# A nanobody against ribosomal RNA small subunit methyltransferase G

The target is ribosomal RNA small subunit methyltransferase G from Actinomycetota, or possibly one domain of it. Its binding site spans β-strands and the neighbouring helices and loops, mixing charged side chains with small hydrophobic patches.

Target sequence: MAAGVVSALARLDAALGLGLPASADDRLRRFEVLLRERALPYGLIAETDSGRIWERHVLDCLRAAAVVEPTDRAAYDLGSGAGLPGVVVAIARPGLEVLLVESRRRRAAFLELAAEQLELPNVTVVGRRVEDLGDRVDLCFARALAPLQRSWAMARRLLRPGGRLVYFAGRGSRAPERLLGAVSIRLLETSVLERSGPLVIMTQQ

Starting nanobody: QLQLVESGGGLVQAGGSMRLSCAASRNIADDFVGWHRQAPGKQRELVAKISSDKAMYADSVKGRFTISRDNTKNTVYLQMNSLKVEDTAVYYCAARGKGRAGKYWGQGTQVTVSS

Folding the sequences together gives this model.
């Protein structure tokens, strides 16, 4: 019985009201396999995470899907790396177009493989640096990109008014009281993932 | 500065087939080109995308729809088979240059599937 794995996903879905598409479980598990078999040996995720890929990476990233609104059309995953969180969000939200921004050729190649093997038509790999992007979108994701204030500065330029940055913060983190240009700052937390810090959601004016 | 013109829509009985065309005003061989649809009262959704002759499909149409491209005619096609009433929508062609988030959109063509 794989109740622990199914239970954690089901508990997270219930806790955050994700409403996952029917095929999400299968696609998330196939992504875990790609992370273990391709990303890990290529150094795209830390060797110390090898025993915890499902919870540490896949479920951790899945929380960002809760921030996606029905009217959101496009998102950047800034410095996507191994596709965390962008691939996970794309699986959970097939109506959102997710652009995986990654300038490193080897990393971009892994992202192309993942999009193809997981059959994700809503994913596009953008092999450019974040500073070279010029189009505005509804959402940006930042996970292991830069400290919060710098990530916000990078994202602001790329967000439409009312757009949001979803930032993956460390355990014990608090939302800053103010950020230049942010009309709201809020946290998303869940007890299902005890070892994760909150998501900090910042809305562009 | 890209214009896209859809054609081929109309009325069709459930179980039938229809082919949509999207004619582009310039070469789109290096673009990501997709078909989207919007049913009344629903959000626009991506149906199919083609990039470098690789095609991908939404789960709702997989196995029934085929996207293809003729670069000599700057045209992208959507072959729709085994049509269902729920496929009724306005279908839009969209293209996006490499590295861009912004899209150029056609004006759409109505597809109505009757029972």
């Amino acid at each position: 019985m794989a109740a622990g794995v199914v239970s954690a996903l089901a508990r997270l879905d219930a806790a955050l009201g994700l409403g996952l598409p029917a095929s999400a479980d299968d696609r998330l598990r196939r992504f875990e396999v790609l992370l273990r078999e391709r990303a890990l040996p290529y150094g795209l995720i830390a060797e110390t995470d090898s025993g915890r890929i499902w919870e540490r990476h896949v479920l951790d990233c899945l929380r960002a899907a809760a921030v996606v609104e029905p009217t959101d059309r496009a998102a950047y995953d800034l410095g996507s790396g191994a596709g965390l969180p962008g691939v996970v969000v794309a699986i959970a939200r097939p109506g959102l177009e997710v652009l995986l921004v990654e300038s490193r050729r080897r990393r971009a190649a892994f992202l192309e493989l993942a999009a193809e093997q997981l059959e994700l038509p809503n994913v596009t790999v953008v092999g450019r640096r974040v500073e070279d992007l010029g189009d505005r979108v509804d959402l940006c994701f930042a996970r292991a990109l830069a400290p919060l204030q710098r990530s916000w500065a990078m994202a602001r330029r790329l967000l439409r008014p009312g757009g949001r940055l979803v930032y993956f913060a460390g355990r014990g983190s608090r939302a800053p009281e103010r950020l230049l240009g942010a009309v709201s700052i809020r946290l998303l937390e869940t007890s299902v993932l005890e070892r994760s810090g909150p998501l900090v959601i910042m809305t562009q004016q | 500065q890209l214009q896209l013109v859809e054609s081929g829509g109309g009325l069709v009985q459930a179980g039938g087939s229809m082919r949509l065309s999207c004619a582009a005003s310039r070469n789109i061989a290096d673009d990501f080109v997709g078909w989207h649809r919007q049913a009344p009262g629903k959000q626009r959704e991506l149906v199919a995308k083609i990039s470098s002759d690789k095609a991908m499909y939404a789960d709702s149409v997989k196995g029934r729809f085929t996207i293809s491209r003729d670069n000599t005619k700057n045209t992208v096609y959507l072959q729709m088979n085994s049509l269902k009433v729920e496929d009724t929508a306005v279908y839009y062609c969209a293209a996006r240059g490499k590295g861009r988030a912004g899209k150029y959109w056609g004006q759409g063509t109505q597809v109505t599937v009757s029972s």

Every structure and outcome here is computed, and none is measured at the bench. Residues are numbered sequentially along each chain, without an antibody scheme. Each candidate makes substitutions in the incumbent, the best nanobody so far.

## The CDR3 loop and its neighbours

The first candidate has aspartate in place of Lys54 in CDR2, with lysine, histidine and glutamine in place of Arg96, Gly99 and Arg100 in CDR3. It is expected to be a far weaker binder. Lys54, Arg96 and Arg100 originally form salt bridges with the target's Glu116, Glu97 and Asp135. The candidate has no reliable placement, plausibly because it offers these acids less positive charge.

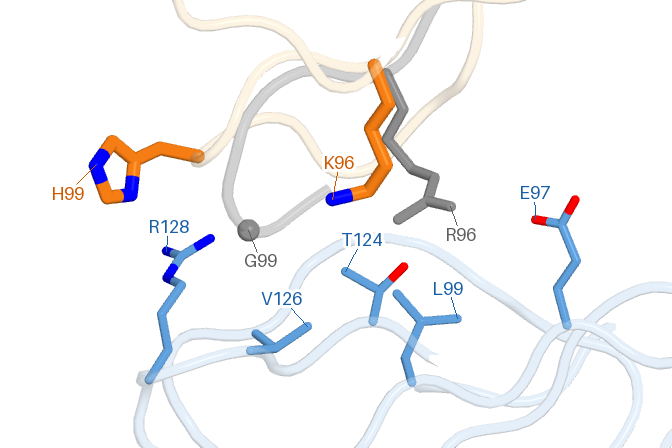
Lysine and histidine in place of Arg96 and Gly99, overlaid on the earlier pose near target Glu97, Thr124 and Arg128, with old side chains gray, new ones orange and target residues blue. Here and below, any dashes link polar atoms that lie close in one sampled model; only those that persist from model to model count as bonds in the text.

With leucine in place of Gly102 in CDR3, the next candidate comes out ahead in the prediction. Both residues hydrogen-bond to target Asp135 through their backbone, so the contacts do not explain the gain. Leu102 is carried forward.

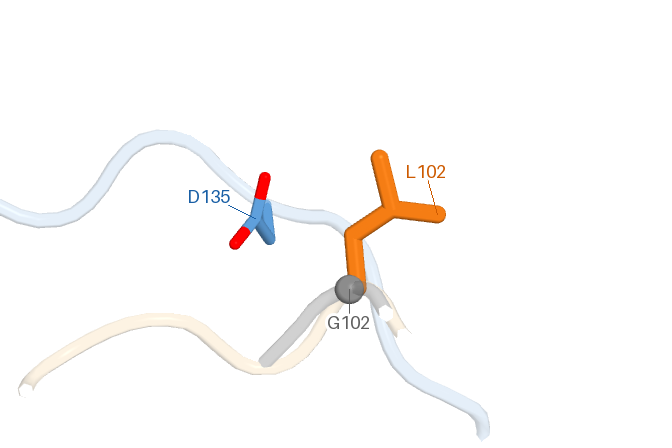
Leucine in place of Gly102, beside target Asp135.

Tyrosine, valine and leucine in place of CDR2's Lys54, Met56 and Tyr57, plus histidine in place of Arg100, are strongly disfavored by the calculation. In the incumbent, Met56 rests against the target's Ala115, Glu116 and Pro121, while Lys54 and Arg100 supply salt bridges. Shortening the methionine and removing both charges may explain why no convincing complex emerges.

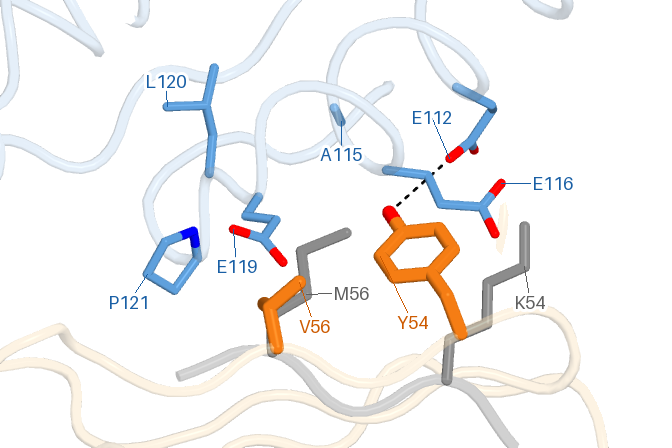
Valine and tyrosine in place of Met56 and Lys54, near target Glu116 and Pro121.

A candidate with leucine in place of CDR1's Phe32, and asparagine, lysine and serine in place of Arg96, Arg100 and Ala101, falls far behind in the prediction. Phe32 and Arg96 normally meet Thr124 on a target strand, and Arg96 also pairs with target Glu97. The new arrangement is too uncertain to show which change matters.

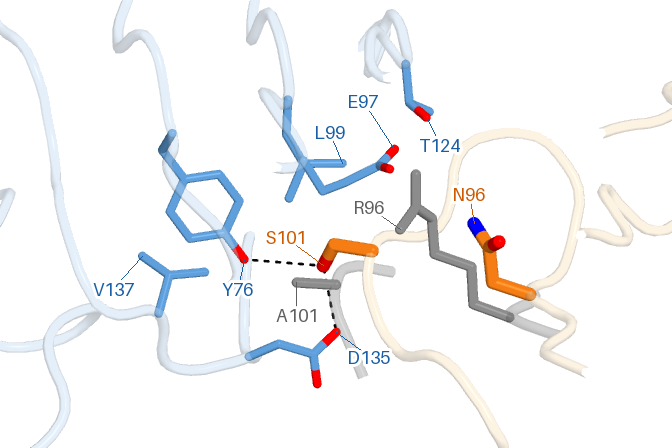
Serine and asparagine in place of Ala101 and Arg96, near target Tyr76, Glu97 and Thr124.

Tyrosine alone in place of Ala101 is expected to give a much weaker binder. The alanine nestles against the target's Tyr76, Leu99 and Asp135, and its backbone hydrogen-bonds to that aspartate. With tyrosine the nanobody finds no dependable position, suggesting that a spot suited to a methyl group accommodates a ring poorly.

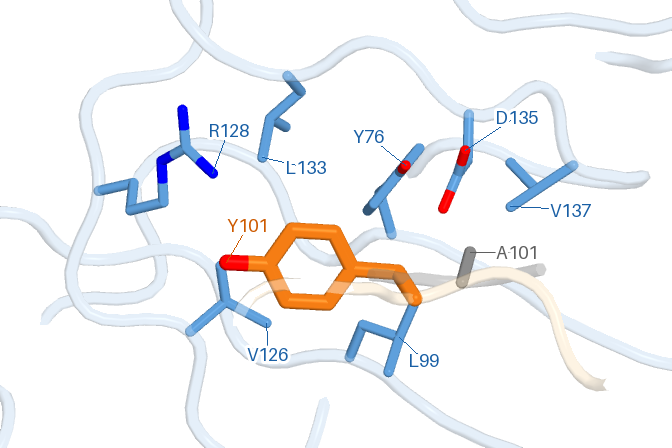
Tyrosine in place of Ala101, near target Tyr76, Leu99 and Asp135.

Arginine, serine, arginine and glutamate in place of Gly99, Arg100, Ala101 and Lys103 come out far behind in the prediction. No trustworthy complex is found. In the incumbent's geometry, Arg99 would approach target Arg128, and Glu103 would face Lys103's former partner, target Glu97, so charge repulsion may contribute.

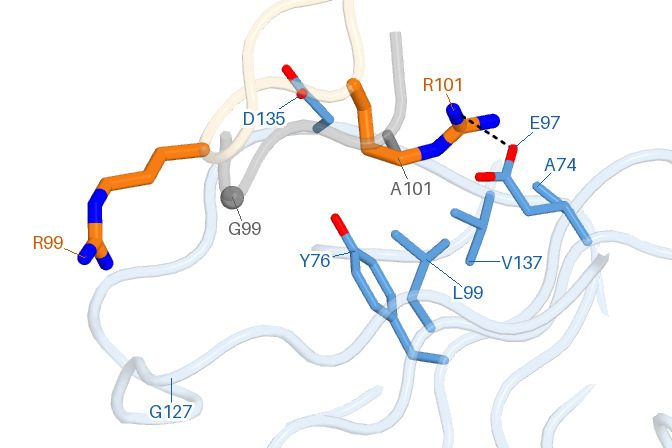
Arginines in place of Ala101 and Gly99, near target Tyr76, Leu99 and Asp135.

## The surface around target Pro121 and Thr124

The next candidate carries tyrosine, histidine, phenylalanine and lysine in place of Lys49, Met56, Tyr57 and Ala101. The calculation heavily disfavors it and leaves its placement unresolved. Lys49 in CDR2 ordinarily hydrogen-bonds to the target backbone at Pro121 and Val123, which tyrosine may be unable to reproduce. Crowding at binder position 101 is another possible cause.

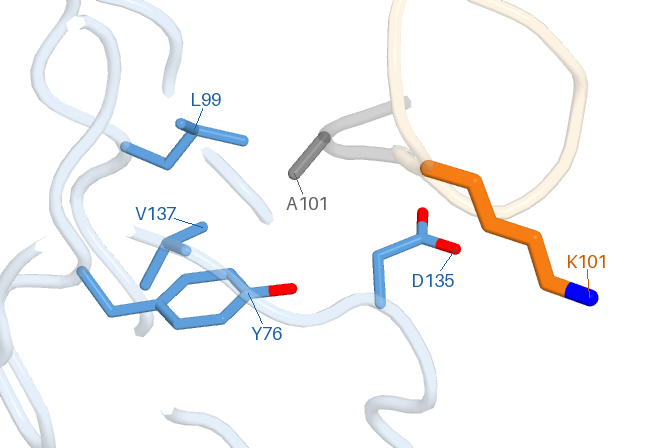
Lysine in place of Ala101, overlaid on the earlier pose near target Tyr76, Leu99 and Asp135.

With glutamine, leucine, tyrosine and proline in place of Phe32, Lys49, Met56 and Arg96, the nanobody is expected to bind far more weakly. Its new contacts cannot be assigned, but leucine and proline lack the charged, hydrogen-bonding tips that Lys49 and Arg96 present to the target.

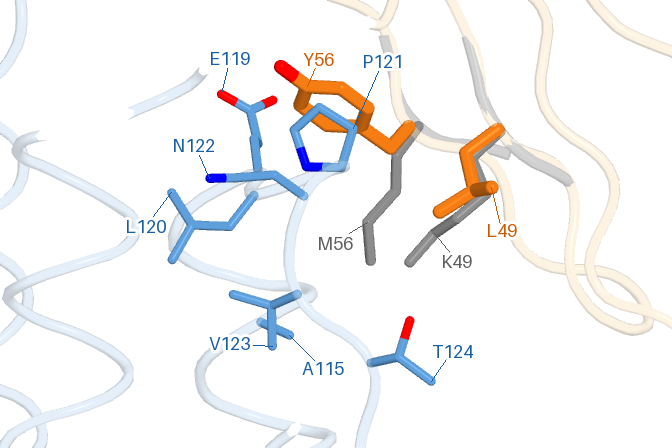
Leucine and tyrosine in place of Lys49 and Met56, overlaid on the earlier pose near target Pro121 and Val123.

Glutamines in place of Phe32 and Arg96, with aspartate and tyrosine in place of Lys98 and Ala101, are strongly disfavored by the calculation. Both glutamines merely graze target Thr124, and the salt bridge to target Glu97 disappears. Tyr101 keeps its contacts with target Asp135 but leans on the target's Ala74 instead of Tyr76 and Leu99, consistent with a ring fitting poorly where alanine sits.

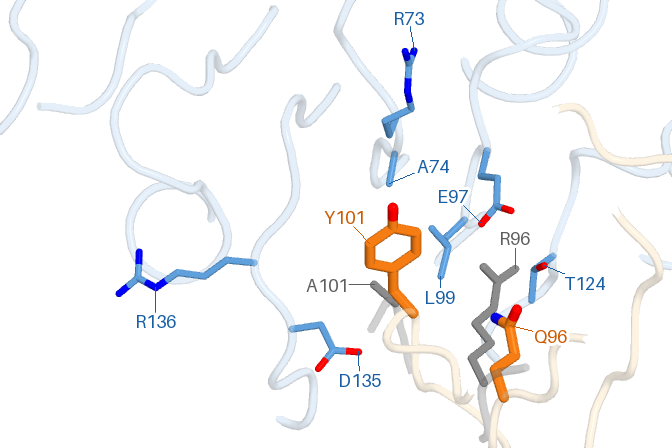
Tyrosine and glutamine in place of Ala101 and Arg96, near target Ala74, Thr124 and Asp135.

## The target's strands and flanking loops

Isoleucine, aspartate, asparagine and tyrosine in place of Phe32, Gly99, Leu102 and Lys103 are expected to make a stronger binder. Ile32 preserves the packing against target Thr124. Where glycine hardly reaches, Asp99 lies against the target's Val126 and Arg128 and forms a salt bridge with the arginine. Asn102 rests on target Asp135, and Tyr103 exchanges a salt bridge with target Glu97 for packing and a hydrogen bond. The added contacts may outweigh the loss of Lys49's hydrogen bond to target Thr124, though no substitution can be credited alone. All four are carried forward.

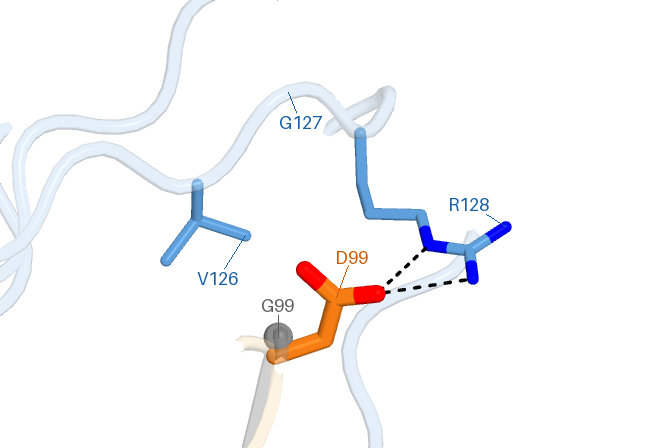
Aspartate in place of Gly99, near target Val126, Gly127 and Arg128.

Leucine in place of Met56 comes out about level in the prediction, so methionine stays. Leucine still meets target Pro121 while trading the target's Glu116 and Leu120 for Glu119, suggesting that a similarly sized hydrophobic side chain serves about as well.

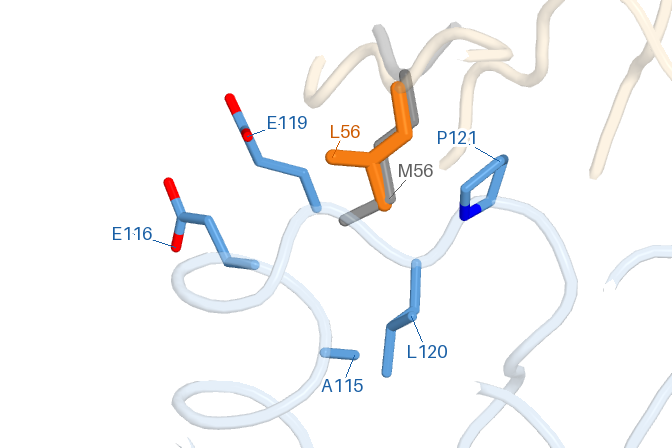
Leucine in place of Met56, near target Glu116, Glu119 and Pro121.

A candidate with tyrosine, glutamate, tyrosine and arginine in place of Ala58, Asp99, Arg100 and Asn102 trails far behind in the prediction. Tyr58 in CDR2 reaches target Pro94, Glu99 still pairs with target Arg128, and Arg102's backbone bonds to target Asp135. However, Glu99 loses the packing against target Val126, and Tyr100 gives up the salt bridge to Asp135. Either loss could contribute.

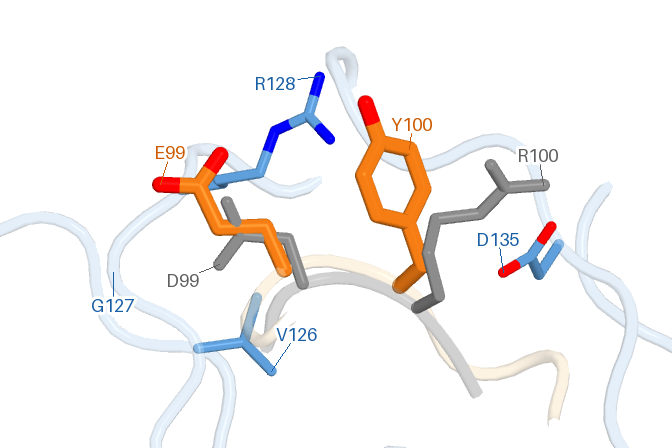
Glutamate and tyrosine in place of Asp99 and Arg100, near target Val126, Arg128 and Asp135.

## The periphery and CDR3

Threonine and tyrosine in place of CDR1's Ile28 and Asp31, with tyrosine and glycine in place of CDR2's Ser51 and Asp53, are favored by the calculation. None of these positions touches the target consistently, before or after, so the effect is presumably indirect. Elsewhere, binder Gln43 gains a hydrogen bond to target Arg73, Lys98 gains one to the backbone of target Val125, and Ala101 loses its packing against target Leu99. This candidate becomes the incumbent.

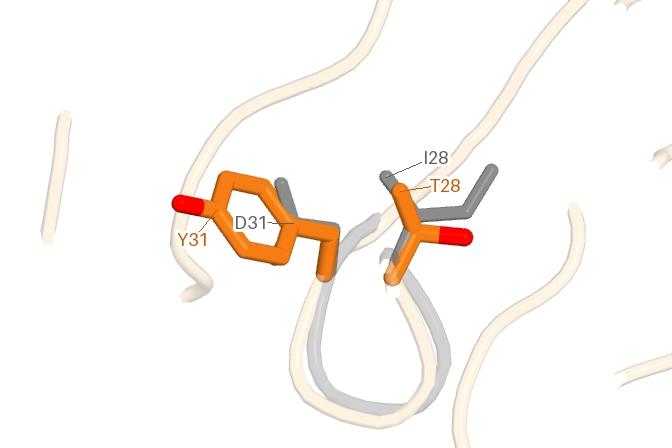
Threonine and tyrosine in place of Ile28 and Asp31, with no target residue close enough to draw.

With valine, leucine, glycine and proline in place of Thr28, Tyr31, Ser52 and Gly97, the prediction is essentially unchanged, and the incumbent stands. Neither the old nor the new residues make lasting contact with the target. Ala101 regains target Leu99, perhaps offsetting the loss of Lys98's bond to target Val125 and Asp99's packing against target Val126.

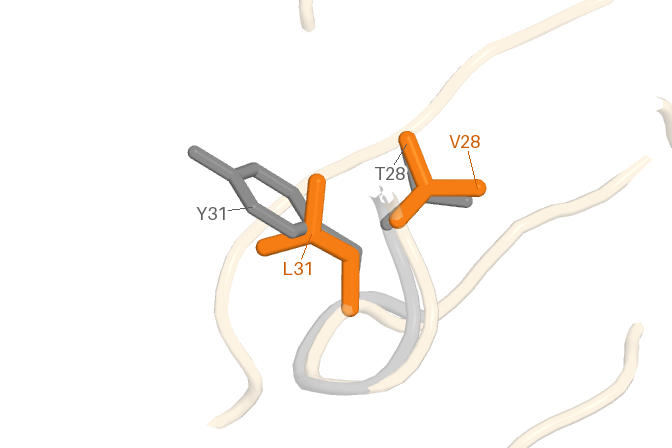
Valine and leucine in place of Thr28 and Tyr31, with no target residue near enough to show.

Glutamate, asparagine, glycine and phenylalanine in place of Tyr57, Asp99, Arg100 and Tyr103 are expected to yield a weaker binder. Contacts at binder positions 57 and 99 hardly change. The likelier costs are that Gly100 cannot form the salt bridge to target Asp135, and that Phe103, lacking a hydroxyl, loses the hydrogen bond to target Glu97.

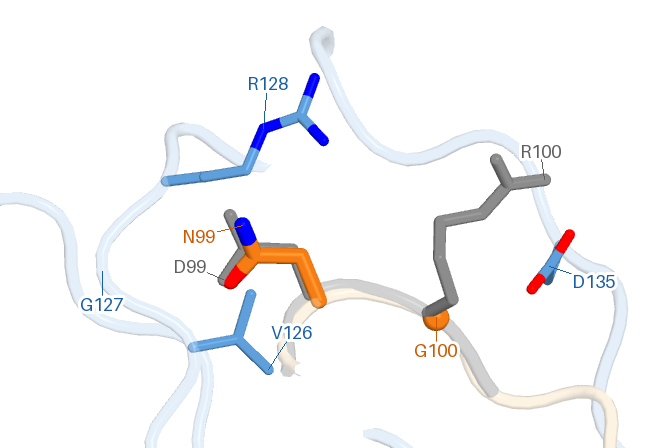
Asparagine and glycine in place of Asp99 and Arg100, near target Val126, Arg128 and Asp135.

## The whole interface

The best design carries Thr28, Tyr31, Ile32, Tyr51, Gly53, Asp99, Asn102 and Tyr103. Its interface is confidently modelled, and it is expected to be a far stronger binder than the starting nanobody.

Final sequence: QLQLVESGGGLVQAGGSMRLSCAASRNTADYIVGWHRQAPGKQRELVAKIYSGKAMYADSVKGRFTISRDNTKNTVYLQMNSLKVEDTAVYYCAARGKDRANYYWGQGTQVTVSS

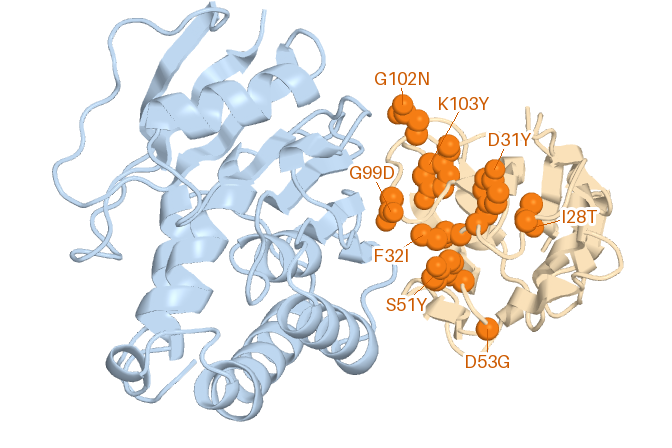
The final complex, with the target pale blue, the binder pale orange and side chains that differ from the start as orange spheres.

The predictions favor a binder that meets the target's acids with positive charge: Arg96 against Glu97, Arg100 against Asp135, Lys98 against Glu112 and Lys54 against Glu116. They also favor the combination of Asp99 beside target Arg128, Asn102 at target Asp135 and a hydrogen-bonding Tyr103 at target Glu97. Outside CDR3, Lys49 bonds to the target's backbone, while hydrophobic side chains at binder positions 32 and 56 cover target Thr124 and Pro121.

The predictions disfavor bulk at binder position 101, where tyrosine alone causes a large setback and alanine is best kept. They also disfavor every candidate that replaces Lys49, Lys54, Arg96 or Arg100, although those substitutions always come with others, so their individual costs remain uncertain.